# Editing a nanobody against the toxin RelE

A phenylalanine in a loop just past the end of a helix marks this site on the addiction module toxin RelE. Small, mostly nonpolar helical residues precede it, and a polar asparagine and serine follow.

Target sequence: MVEFWTVHPPAKGPMAAWYKVMRGAAFANFAAVRSVFNSADKVGQFTVFNVGGGGYRVVVAIHFNRQKLYIRHVFTHAEYDRWSARLRSGK

Starting nanobody: EVQLVESGGGQVETGGSLRLSCQASGSISDIEPIAWFRQRPGKEREFVATIGWRSSHATYGSSVKGRFTISRDNAKSTVYLQMNSLKPEDTAVYYCYAYSSTGYSWGQGTQVTVSS

Predicted structure:
Amino acid sequence: MVEFWTVHPPAKGPMAAWYKVMRGAAFANFAAVRSVFNSADKVGQFTVFNVGGGGYRVVVAIHFNRQKLYIRHVFTHAEYDRWSARLRSGK
Amino acid sequence: EVQLVESGGGQVETGGSLRLSCQASGSISDIEPIAWFRQRPGKEREFVATIGWRSSHATYGSSVKGRFTISRDNAKSTVYLQMNSLKPEDTAVYYCYAYSSTGYSWGQGTQVTVSS
């Protein structure tokens, strides 16, 4: 089953374009991702991208050896801040 | 916002070469990658190549690797796609795409036609 990310309506266009770059480039590792997407951040096992004019954070599990992308969350900036704060304090 | 203008398309014979240009203007300080996509007749837009706006790292789609080269001239705010060993299946409208934390932009496209 092909799983597509859950998308906030205003993010749909920017996320589709971002996804096409991610799939097409087949990045070998996080350093390669960061060289192209300068604002990408590594948070634990996840890679976090800024998408849609700074309105959204896309949390992705990337399996570089298998070239698989698993979108775990699509957050607004505020939702991401709460989520990441819970991780830091999450005991 | 970012404006993108493509140029350099045209008709060329199989085995020939073309160089496309994508000039960026406006709020270019926020660009992260610039990419080339293409849309072949009856197909969806497909990835061709990308380069970082602030790095020399470039990656290519498998169908063009080894034949196409993406490069950047920061002084002119321009990204180039050098297309060599062109084939009829490279016939498409080529689009420049810019991604940033503040938004995204597509150019209007430039037609490339490779005749046999």

Every structure and outcome here is a model's prediction, and none comes from an experiment. Numbering runs sequentially along each chain, without an antibody scheme. Each trial edits the working design, meaning the best nanobody so far.

1. In CDR1, binder P33 rests on target V36 and F37. In CDR3, Y99 meets target W18, F37 and V51 and hydrogen-bonds to the N50 backbone, while binder T102 grazes target G53. Is P33A/Y99A/T102S expected to keep, gain or lose binding? It is likely to lose binding. The variant cannot be placed reliably. Removing rings from around target F37 is a plausible cause, though no edit is isolated.

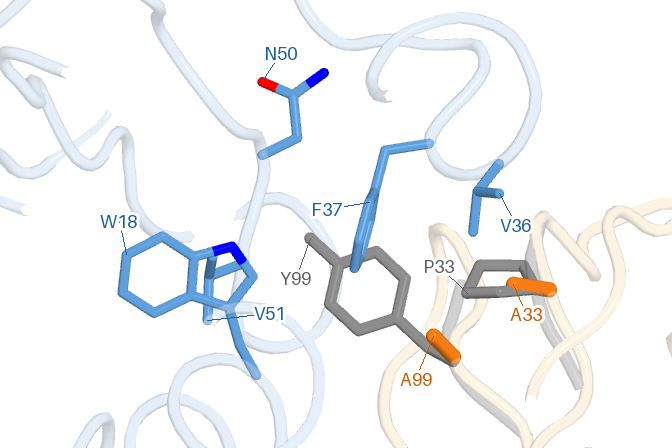
Y99A and P33A are laid onto the earlier pose near target W18, V36, F37, N50 and V51, with old side chains gray, new ones orange and target residues blue. Dashes in these pictures mark polar contacts in a single prediction; only those that persist from model to model count as bonds in the text.

2. Y97 in CDR3 lies against target A17, on a helix. Is predicted binding preserved with Y97S? No, it is reduced. No dependable complex emerges. Serine is probably too short to cover the surface that the ring reaches.

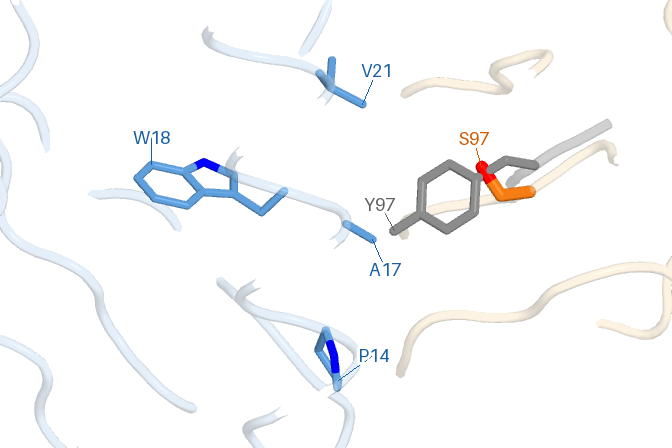
Y97S is shown with target P14, A17, W18 and V21.

3. G52 in CDR2 brushes target S35 and V36. Which direction does predicted binding move with G52L? Downward. The binding geometry becomes uncertain, perhaps because leucine finds too little room beside the target helix.

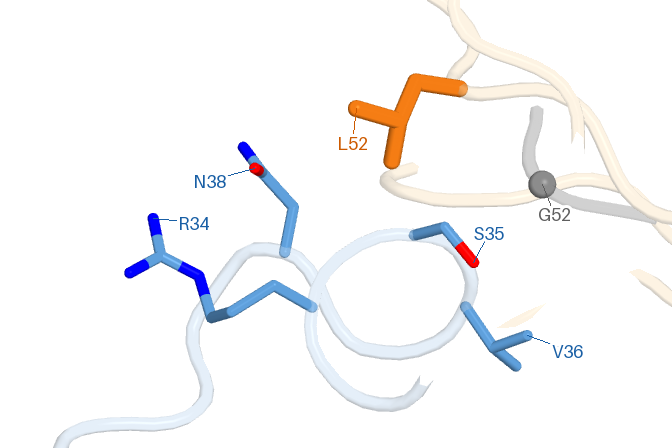
G52L is shown with target R34, S35, V36 and N38.

4. S55 in CDR2 hydrogen-bonds to the backbone of target S35. Should S55D be expected to keep, gain or lose binding? A loss is likely. There is no trustworthy structure to inspect, but if serine donates to a backbone carbonyl, a negatively charged aspartate cannot take its place.

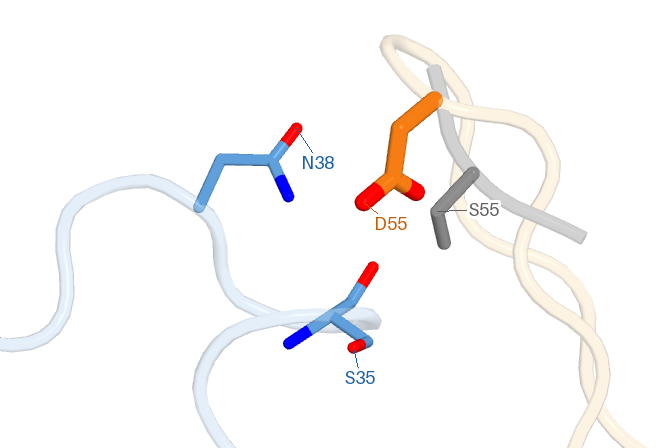
S55D is shown with target S35 and N38.

5. S56 in CDR2 has no lasting contact with the target. Is modelled binding preserved with S56G? It is preserved and improved, and the edit enters the working design. Glycine makes no lasting contact either, so contacts do not explain the gain. Its backbone freedom may ease the loop's turn.

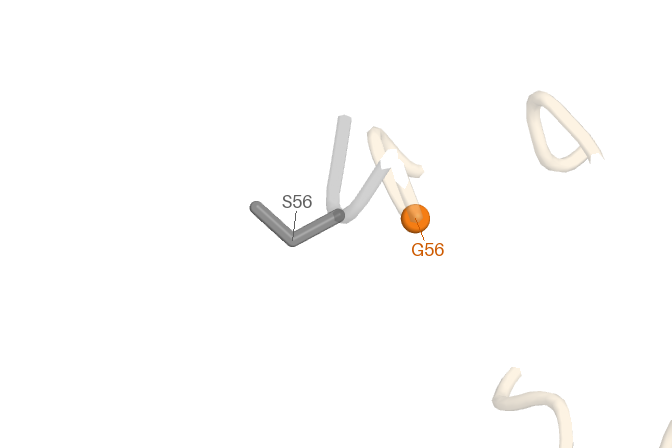
S56G is shown with no target residue close enough to draw.

6. Y104 in CDR3 leans on target P14. Which way does computed binding move with Y104V? Upward, and the edit is carried forward. Valine has no steady target partner. Elsewhere, binder H57 gains contact with target V36, while binder Y99 loses its packing against target N50 and V51. The interface may be resettling, but these changes offer no clear reason for the gain.

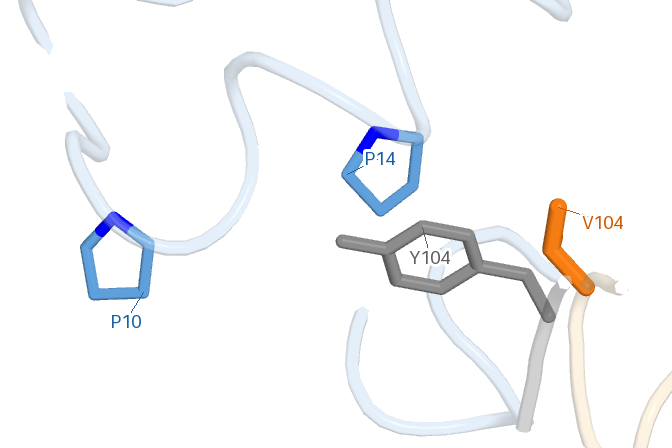
Y104V is shown with target P10 and P14.

7. S100 in CDR3 makes no consistent target contact. Is S100T expected to keep, gain or lose binding? It is likely to keep it, and the working design retains serine. Threonine also stays clear of the target, so its extra methyl group presumably adds nothing.

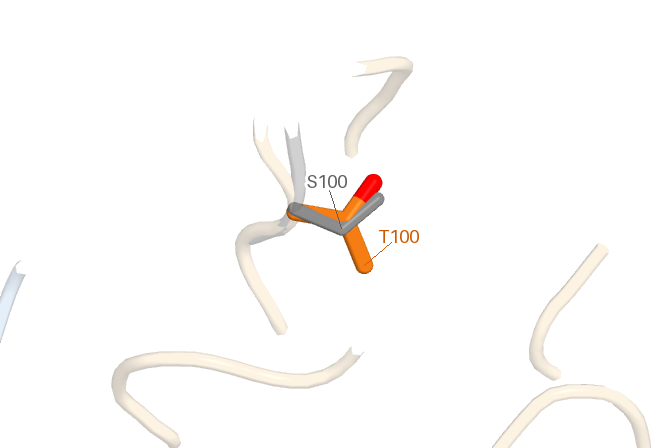
S100T is shown with no target residue close enough to draw.

8. Binder P33 sits against target V36 and F37, where helix gives way to loop. Does predicted binding survive P33F? It survives and improves, so F33 joins the working design. The ring keeps those partners and also reaches target V21, although binder E32 loses its packing against target F37 and S39. Phenylalanine probably fills this nonpolar patch more completely than proline.

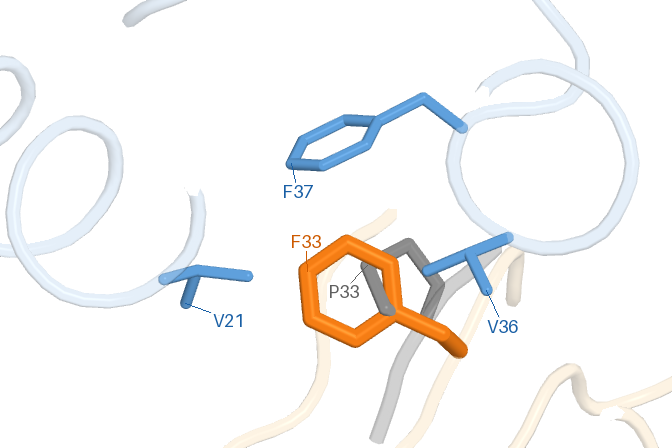
P33F is shown with target V21, V36 and F37.

9. Binder F33 covers target V21, V36 and F37, binder T50 skims target V36, and binder S55 touches target S35 and bonds to its backbone. Where does predicted binding go with F33Y/T50W/S55Q? Sharply downward. The model finds no convincing placement. All three side chains grow, so crowding is plausible, but the blame cannot be divided among them.

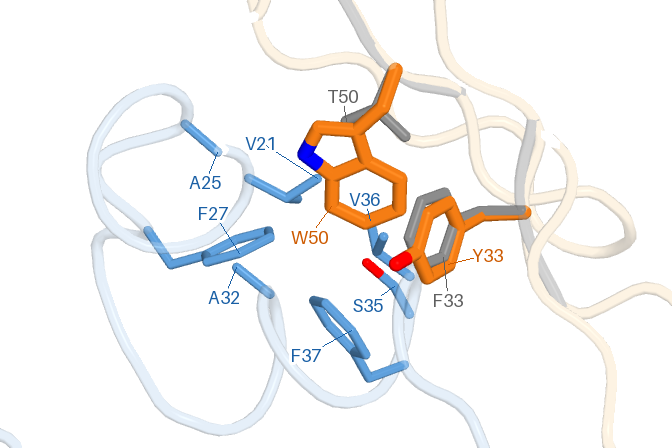
F33Y and T50W are laid onto the earlier pose near target V21, A25, F27, A32, S35, V36 and F37.

10. Binder F33 still nestles among target V21, V36 and F37. Is F33Y alone expected to keep, gain or lose binding? It is likely to lose binding. Tyrosine meets the same residues, and framework F47 gains contact with target K20. The probable cost is burying a hydroxyl among nonpolar side chains that cannot replace its bonds to water.

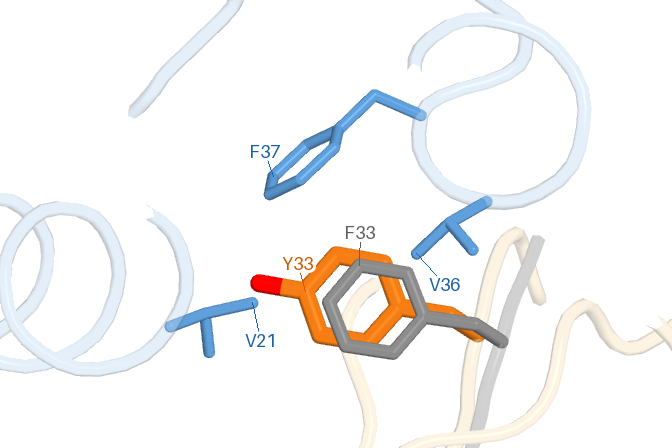
F33Y is shown with target V21, V36 and F37.

11. Binder T102 only just reaches G53 in a target loop. Is computed binding preserved with T102Q? Yes, essentially, and the working design stays as it is. Glutamine makes the same glancing contact, suggesting that this position mostly faces solvent.

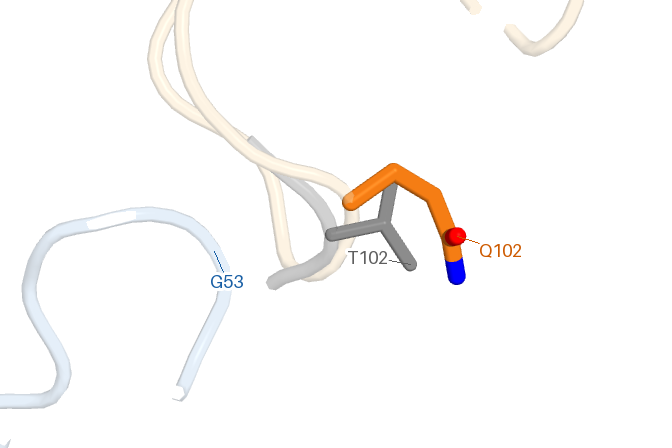
T102Q is shown with target G53.

12. Binder I31 grazes target N38, binder G52 brushes target S35 and V36, and binder Y99 meets target F37 while bonding to the N50 backbone. Which direction does modelled binding take with I31L/G52D/Y99W? Steeply downward. No reliable arrangement is found. A charge in tight quarters at 52 or the loss of the tyrosine hydroxyl at 99 could be responsible, and I31L cannot be excluded.

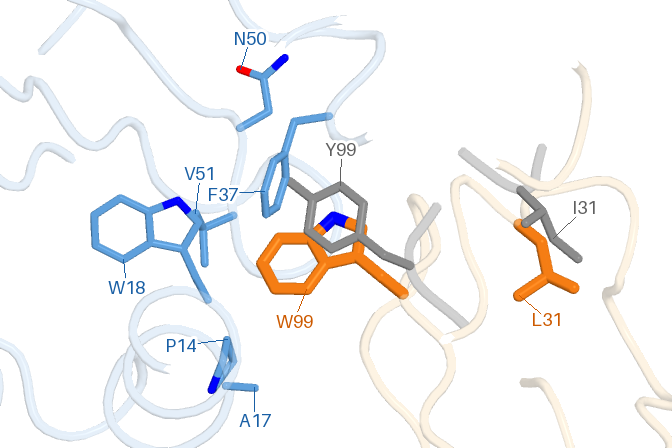
Y99W and I31L are shown with target P14, A17, W18, F37, N50 and V51.

13. In CDR2, H57 contacts target S35, and T59 lies on target A25 and F27. Binder V104 has no steady partner. Is H57L/T59L/V104Q expected to keep, gain or lose binding? A gain is likely, and all three edits enter the working design. L57 touches target A32 as well as S35, L59 keeps target A25 and F27, and Q104 reaches target P14. Leucines plausibly suit this largely nonpolar surface, and glutamine offers more reach than valine, but no single edit can claim the credit.

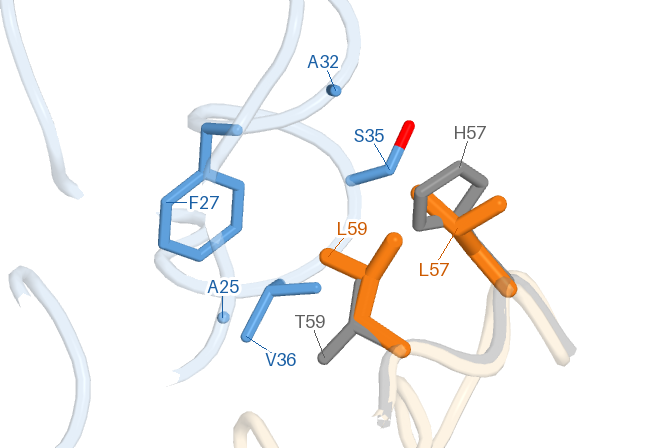
H57L and T59L are shown with target A25, F27, A32, S35 and V36.

14. Binder L57 lies along the target helix at A32 and S35. Is predicted binding preserved with L57Y? Yes, it is about the same, and leucine stays. Tyrosine covers the same residues, while binder T50 settles against target V36. Either large side chain seems able to serve here.

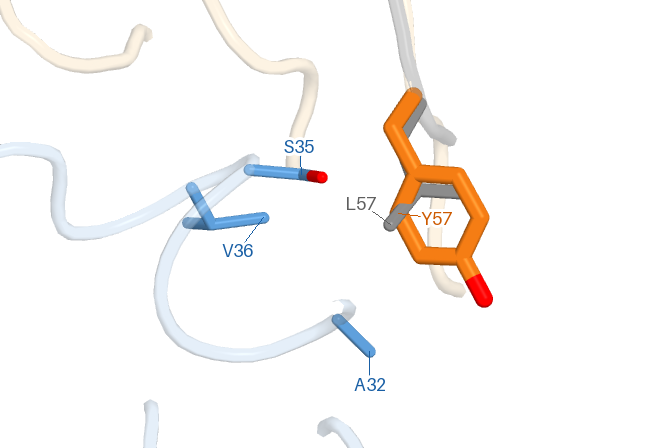
L57Y is shown with target A32, S35 and V36.

15. E32 in CDR1 rests on target N38 and hydrogen-bonds to the N38 and S39 backbone and the S39 side chain. Binder L57 meets target A32 and S35, and binder S101 skims target G53 and G54. Which way does computed binding move with E32R/L57T/S101I? Far downward. R32 touches and bonds to target N38 but loses the backbone and S39 bonds. T57 keeps only target S35, I101 remains peripheral, and binder T50 gains contact with target V36. Arginine cannot accept hydrogen bonds as glutamate does, making it a strong suspect, though it is not tested alone.

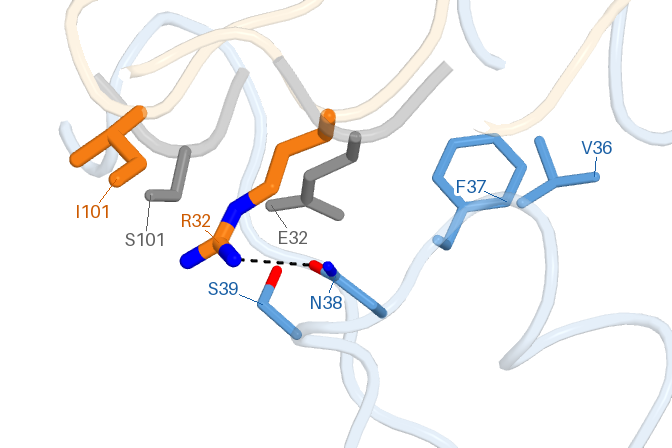
E32R and S101I are shown with target V36, F37, N38 and S39.

16. Binder F33 contacts target V21, V36 and F37, while binder L57 covers target A32 and S35, and binder L59 covers target A25 and F27. Is F33P/L57Y/L59T expected to keep, gain or lose binding? It is likely to lose binding. P33 gives up target V21, Y57 adds target V36, and T59 keeps the same partners. Binder E32 again fits against target F37 and S39. Trials 8 and 14 point toward the lost phenylalanine more than the tyrosine, though L59T may contribute.

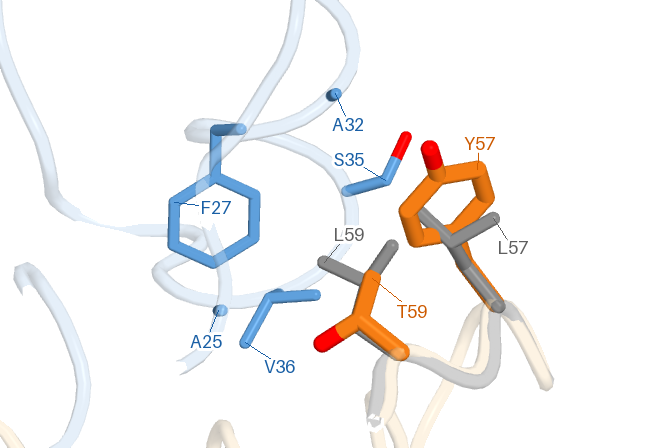
L57Y and L59T are shown with target A25, F27, A32, S35 and V36.

17. Binder G52 still lightly touches target S35 and V36, now within an edited CDR2. Is predicted binding preserved with G52L in this setting? No, it is greatly reduced. Again the nanobody has no dependable placement, consistent with a position that needs glycine's small size or flexibility.

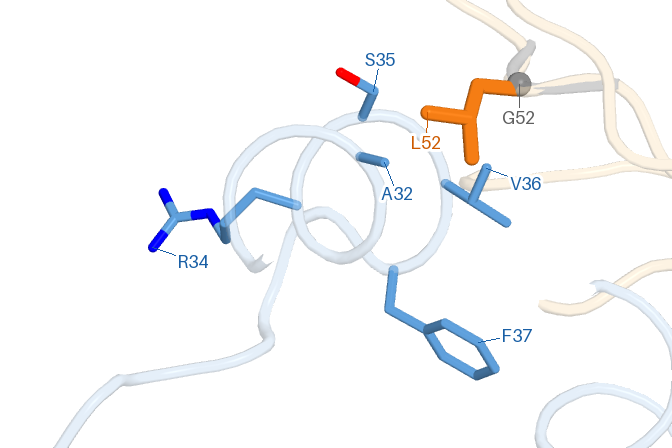
G52L is laid onto the earlier pose near target A32, R34, S35, V36 and F37.

The best design overall comes from trial 13 and carries P33F/S56G/H57L/T59L/Y104Q. It is predicted to bind far better than the starting nanobody, and its interface is modelled with confidence.

Final sequence: EVQLVESGGGQVETGGSLRLSCQASGSISDIEFIAWFRQRPGKEREFVATIGWRSGLALYGSSVKGRFTISRDNAKSTVYLQMNSLKPEDTAVYYCYAYSSTGQSWGQGTQVTVSS

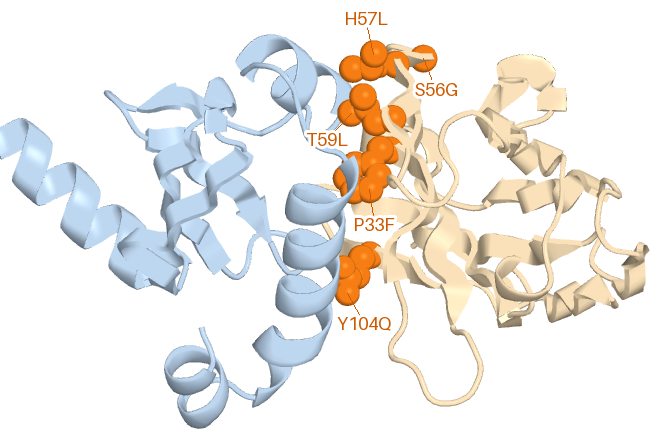
The final complex shows the target in pale blue and the binder in pale orange, with side chains that differ from the start as orange spheres.

The predictions favor a binder that covers target V21, V36 and F37 with a nonpolar ring: phenylalanine at 33 outperforms both proline and tyrosine. They also favor keeping binder Y97 against target A17 and, on evidence from combined edits only, binder Y99 against target F37 and the N50 backbone. Framework F37 and F47 extend the coverage across target K20, V21, G24 and A25. Binder E44 forms a salt bridge with target K20, and binder R54 bonds to target N38, but none of these four binder positions is tested.

Around that core, the predictions favor polar groups matched to the target's backbone: glutamate at 32 for target N38 and S39, and serine at 55 for target S35. Leucine or tyrosine suits 57, and glycine suits 56. Leucine at 59 and glutamine at 104 are supported only as part of a group. The changes to avoid are bulk at 52, aspartate at 55, a ring hydroxyl at 33, serine at 97 and, less certainly, charge reversal at 32 or replacement of Y99.